The target is the ribosomal protein S18 acetylase RimI from Pseudomonas.

Target sequence: MINDYAVEHILAGLGHEPPDEHWIEALNNDTHVLIRPLHAQDRQREFTFIQQLGAESFRTRFFGAMGQPQVSLLDQLMEVDHLNRLAYIAMVHENGQLTEVGISRYDATAGNPQCDCTVVVADRWQRQGLGTLLMGHLILAAKRNGFKTMMSVHQINNFGMHRLARSLGFHSRYPATGDDEIIYELDLSPTFG

Starting minibinder sequence: MTDEETAQLLKDMTEDVRAFRRRLKEEFPDLSPKEAERIIHQFRKLYPEEKIGPGSPYKVSDR

The two are predicted to dock like this:
Amino acid sequence: MINDYAVEHILAGLGHEPPDEHWIEALNNDTHVLIRPLHAQDRQREFTFIQQLGAESFRTRFFGAMGQPQVSLLDQLMEVDHLNRLAYIAMVHENGQLTEVGISRYDATAGNPQCDCTVVVADRWQRQGLGTLLMGHLILAAKRNGFKTMMSVHQINNFGMHRLARSLGFHSRYPATGDDEIIYELDLSPTFG
Amino acid sequence: MTDEETAQLLKDMTEDVRAFRRRLKEEFPDLSPKEAERIIHQFRKLYPEEKIGPGSPYKVSDR
Repeated sequence: MINDYAVEHILAGLGHEPPDEHWIEALNNDTHVLIRPLHAQDRQREFTFIQQLGAESFRTRFFGAMGQPQVSLLDQLMEVDHLNRLAYIAMVHENGQLTEVGISRYDATAGNPQCDCTVVVADRWQRQGLGTLLMGHLILAAKRNGFKTMMSVHQINNFGMHRLARSLGFHSRYPATGDDEIIYELDLSPTFG
Repeated sequence: MTDEETAQLLKDMTEDVRAFRRRLKEEFPDLSPKEAERIIHQFRKLYPEEKIGPGSPYKVSDR
């Protein structure tokens, strides 16, 4: 039996083009960053970004990799429909070029009112407010797309992520199993006035 | 805009904002950091919305 969510997903995928939205935002050090939806032409940019991440950043952000990117992982990361799988890429000027310095994303199973999110910022660009900007835009996009809850799972000793999640209004809880992980949840339901 | 044009715009905006921030500190040394950031935000609005993008639909006024 085909449900309404399955039909909506199929139709959305058929007519879906990359959004034309973008923002130029200032980091805390006044560096300006372009944030926009991930597009197919960003494949090489994304590959280079992933290769340059430290091993610990890679493992904590790109679950399931054995310390280096795989072509299949890159294919998965580049597969977005801007509805149930959405990503924002952040780029700065470096040496006359646009260089990727961060990315935020959410993923959801079709029909699920909960999405799962991640955010990755290059080590040298951390603590400049980029994570907040990337997550802020992602949260607004998830609200716009009708999700009710945004969730992320992190290692309990990830203090930088804890500060970021709390500043964005996520609530924390511990899973019933897994003694070194913490779950962050954000209520995305509409707020009236 | 091309990637080249966008990179140049990012560079120019960074340089322009830094110069403006220096001028604010010199001419109005008693501004609080929060007041300065509100003024910097208005300065950035001088760039065309077509190039820097629209405001967030869920953003509230300055805090």

Every structure and outcome here is a computed prediction, and no binding was measured.

The first design mutates the starting binder, the initial reference, with A7->N and R44->N. A7 in helix 1 rests against target Q97 and L98, while R44 in helix 2 contacts target A26 and hydrogen-bonds to H32. The pair is expected to lower affinity. N7 adds hydrogen bonds to target H93 and the backbone of G96 and L98, but N44 hardly reaches the target, and binder T14 loses a bond to H32. The losses around H32 may outweigh the gains.

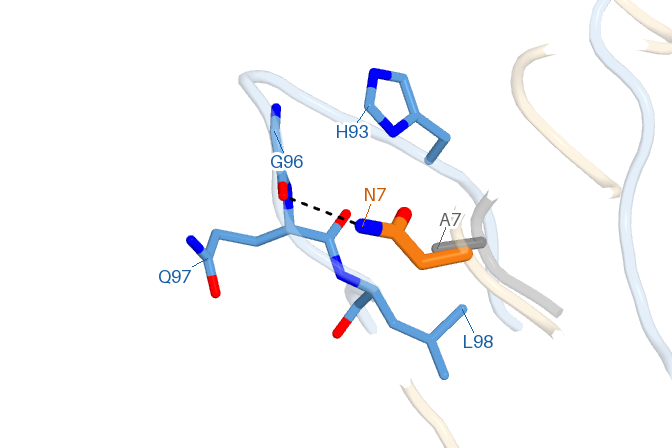
A7->N beside target H93, G96, Q97 and L98, with the old side chain gray, the new one orange and target residues blue. Each close-up shows one of several predicted models, with close polar atoms joined by dashes; a bond that most other predictions lack is treated as absent in the text.

Next come R18->Y and K51->R. R18 lies against target D30 and hydrogen-bonds to T31 and the N29 backbone; K51 bonds through its backbone to target H22. Predicted affinity goes down sharply, and the binder cannot be placed reliably. Arginine at 51 could keep a backbone bond, so suspicion falls on tyrosine, which cannot reproduce R18's charged, branching contacts.

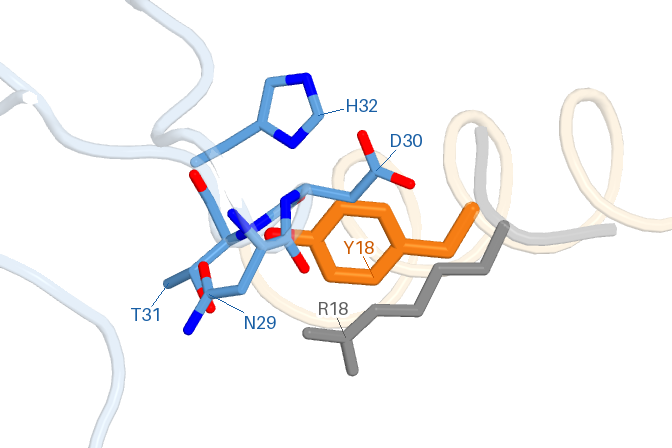
R18->Y overlaid on the reference pose, with target N29, D30, T31 and H32.

R21->E and E50->K reverse two charges. R21 forms a salt bridge with target D30, whereas E50 only grazes target H22. Relative to the reference, modelled affinity falls steeply, with no dependable pose. Placing a carboxylate opposite D30 probably turns attraction into repulsion.

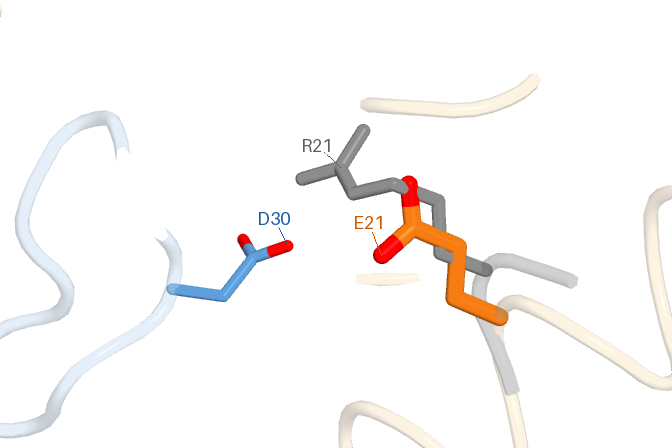
R21->E with target D30.

The following design combines L10->I, T14->S and I52->D. L10 nestles among target I24, H32, L34 and V92; T14 touches T31 and hydrogen-bonds to H32; I52 contacts I24 and pairs with its backbone. The result is predicted to bind much more loosely, and its placement is uncertain. Branching at 10 could spoil the fit, or a charge at 52 could sit badly beside nonpolar I24, but the effects cannot be separated.

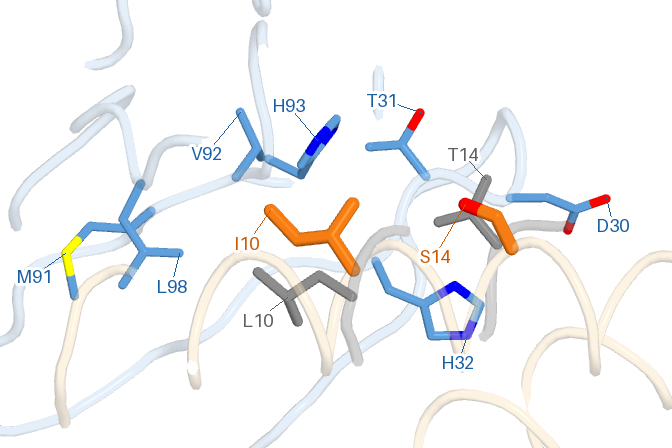
L10->I and T14->S overlaid on the reference pose, near target T31, H32 and V92.

T14->R and R21->N replace the residues bonded to target H32 and D30, respectively. They are expected to lower affinity greatly. No convincing complex emerges. Arginine is probably too large for the close approach at 14, and neutral asparagine cannot form a salt bridge.

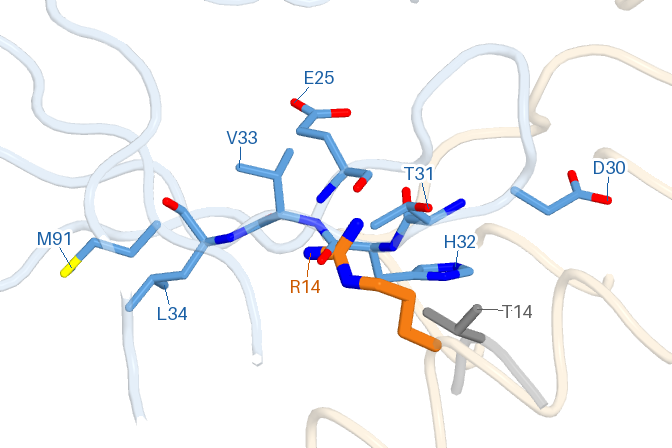
T14->R overlaid on the reference pose, near target D30, T31, H32 and V33.

L9->M and P57->K alter a helix residue touching target I24 and a loop residue with no stable contact. Predicted affinity goes up, and this design becomes the reference. M9 still meets I24, while K57 touches and hydrogen-bonds to target H22. The pose shifts: binder Y58 gains H22 and I24, and A7 gains H93, while K51 and I52 lose their backbone bonds and L10 leaves I24. Removing proline may let the loop settle against the target, though methionine could also contribute.

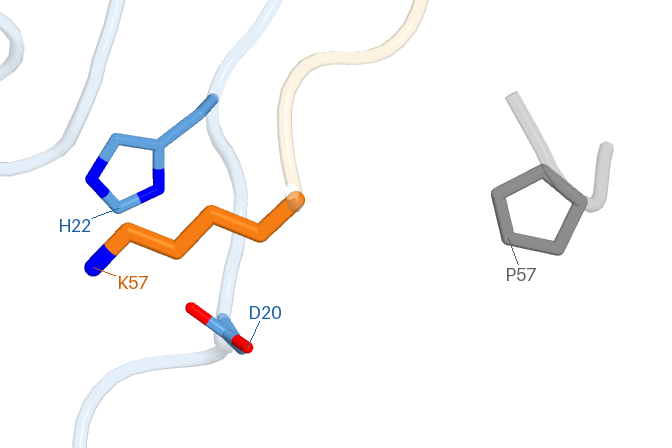
P57->K with target D20 and H22, the old binder overlaid on the new pose.

In helix 1, T6->I and M9->F change the side chains facing target L98 and I24. Computed affinity rises relative to the reference, and both mutations are kept. Each retains its partner, and binder L10 regains I24. More nonpolar surface plausibly suits these two aliphatic target residues.

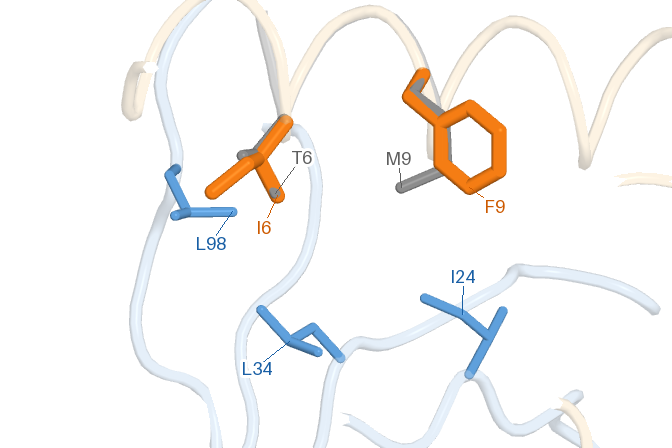
T6->I and M9->F with target I24, L34 and L98.

Now L10->Y and K59->L are evaluated. L10 is surrounded by target I24, H32, V33 and V92, and loop residue K59 lies on target W23 while pairing with the H22 and I24 backbone. The variant is a far looser binder by prediction, without a trustworthy pose. Tyrosine may overfill the space at 10, and branched leucine may fit W23 less well than a slender lysine.

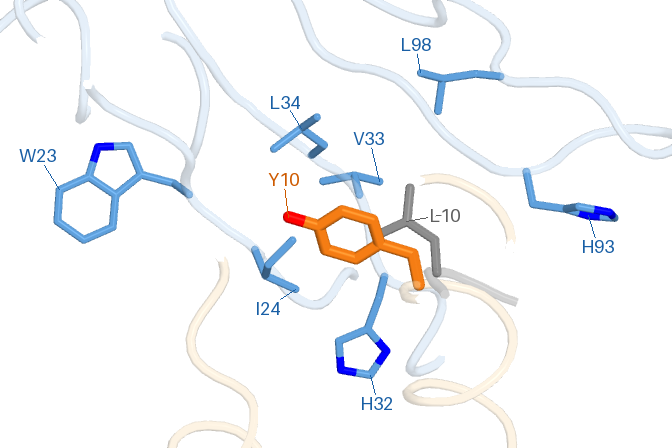
L10->Y overlaid on the reference pose, near target I24, H32, V33 and L34.

K11->F and V60->A affect a lysine resting on target H93 and a valine that only brushes target W23 and I24. The mutations are expected to cut affinity severely, leaving the binding position unresolved. The old contacts are modest and do not explain so large a drop.

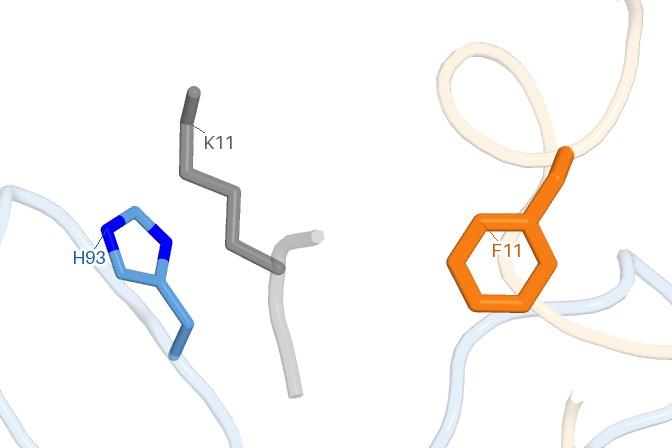
K11->F overlaid on the reference pose, with target H93.

K57->R and Y58->F are conservative loop mutations. K57 touches target H22, and Y58 spans H22, I24 and L34. Predicted affinity goes down. F58 keeps the same partners, while R57 trades H22 for a salt bridge with target D20. An exposed ion pair may be worth less than the H22 contact, although the missing tyrosine hydroxyl could matter too.

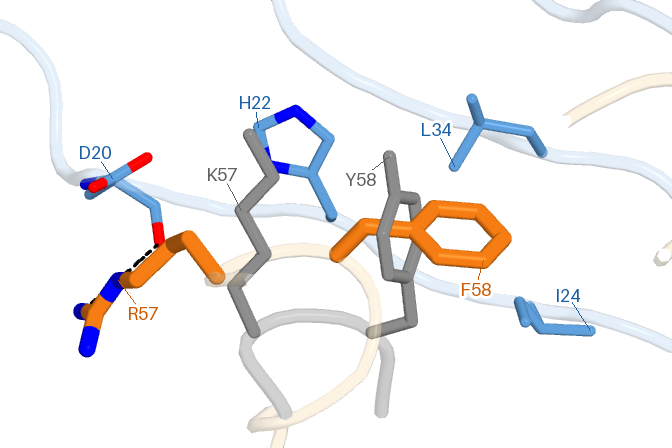
K57->R and Y58->F with target D20, H22, I24 and L34.

R18->P accompanies S61->I. R18 engages target N29, D30 and T31, while S61 touches target W23 and hydrogen-bonds to E25. Modelled affinity falls far below the reference, and no pose is credible. Neither new side chain can hydrogen-bond, and proline probably distorts helix 1.

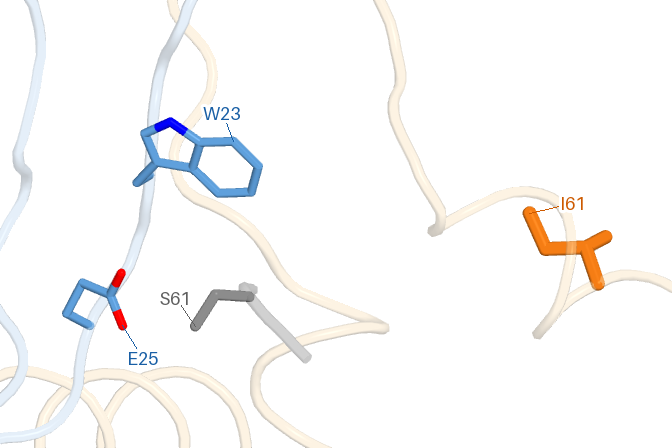
S61->I overlaid on the reference pose, with target W23 and E25.

Another design carries K11->I, S61->M and R63->F. K11 meets target H93, S61 meets W23 and E25, and R63 forms a salt bridge with E25 and a hydrogen bond to the A26 backbone. This binder is predicted to be looser than the reference. I11 and M61 keep H93 and W23, but F63 finds no lasting partner. Both links to acidic E25 disappear, a likely cost of making the tail nonpolar.

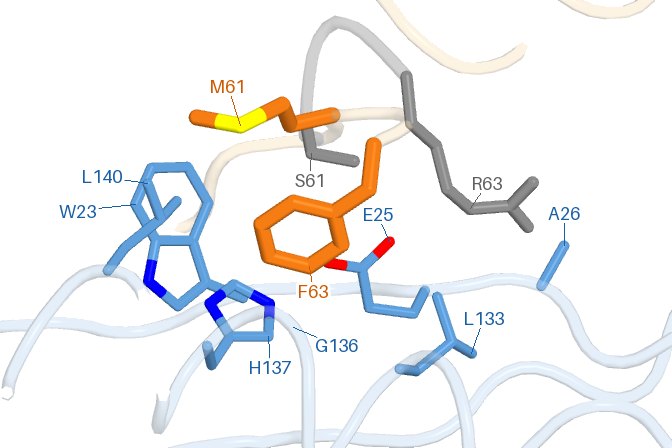
S61->M and R63->F near target W23, E25, A26 and L133.

T14->S returns, now with F28->E and I52->L. T14 contacts target T31 and bonds to H32; neither F28 nor I52 has a steady target contact in the reference. The mutations are expected to raise affinity, and all three carry forward. S14 keeps the H32 bonds and adds one to the target D30 backbone, while E28 and L52 make no stable contact. The smaller serine may fit more closely, though the other two could act through the binder's fold. Its earlier appearance in a much weaker prediction may reflect the accompanying mutations.

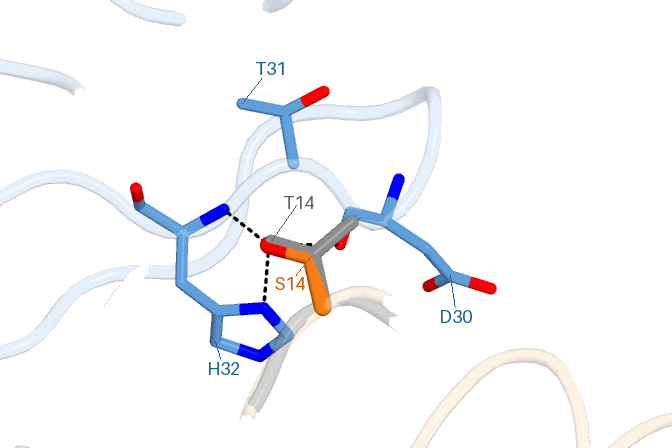
T14->S with target D30, T31 and H32.

K11->I is next paired with R21->H and R63->H. K11 touches target H93, R21 pairs with D30, and R63 now just skims L133. Predicted affinity goes down substantially. I11 keeps H93 and H63 settles on L133, but H21 disengages. Binder R18 also loses N29 and D30, and L10 loses V33. Breaking the salt bridge may loosen this whole stretch of helix.

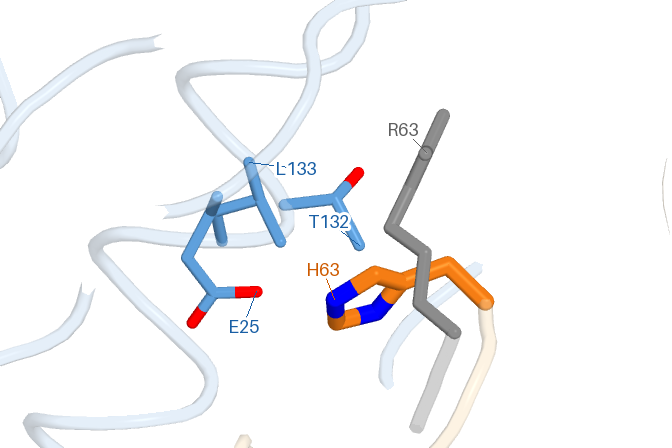
R63->H with target E25, T132 and L133, the old binder overlaid on the new pose.

D3->R, R18->K and R21->E change three charged residues. D3 pairs with target R45 and touches L98, R18 engages N29 through T31, and R21 pairs with D30. Computed affinity falls markedly against the reference, with no reliable placement. Both salt bridges would become like-charge pairs, and lysine offers fewer hydrogen-bonding options than arginine.

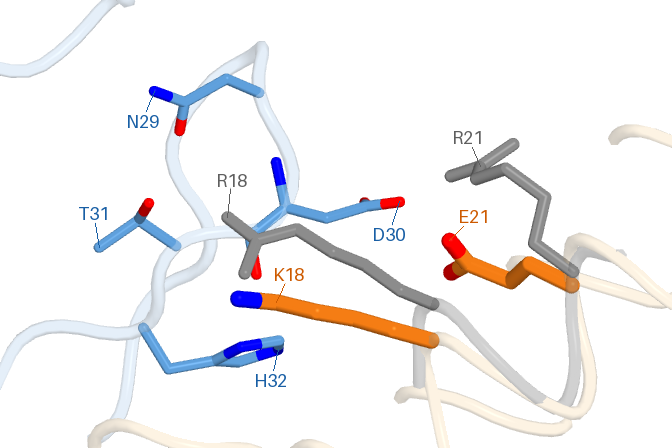
R18->K and R21->E overlaid on the reference pose, with target N29, D30, T31 and H32.

The best design carries T6->I, L9->F, T14->S, F28->E, I52->L and P57->K. It is predicted to bind far better than the starting binder, with a confidently modelled interface.

Final sequence: MTDEEIAQFLKDMSEDVRAFRRRLKEEEPDLSPKEAERIIHQFRKLYPEEKLGPGSKYKVSDR

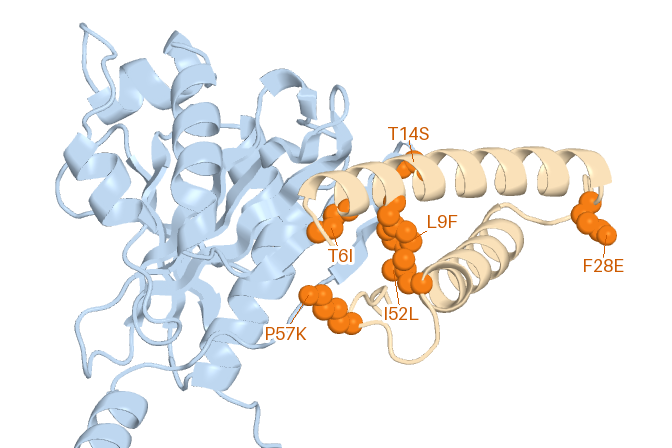
The final complex, with the target pale blue, the binder pale orange and side chains that differ from the start as orange spheres.

Although no mutation is tested alone, the predictions favor a nonpolar face on binder helix 1: I6 and A7 against target L98, F9 and M13 against I24, and leucine at 10 reaching V33 and V92. Beside it, they favor a small hydroxyl at 14 bonded to target H32, lysine at 11 against H93, and an acid at 3 opposite R45.

Around target D30 and H32, the predictions favor binder arginines at 18, 21 and 44. Every design that replaces R18 or R21 fares far worse. In the binder's tail, they favor K57 on target H22, Y58 over I24 and L34, backbone pairing through K59, and a hydrogen-bond donor at 61 for E25. They argue against reversing the salt-bridge charges, crowding positions 10 and 14, putting proline in helix 1, and exchanging the tail's polar contacts for nonpolar bulk.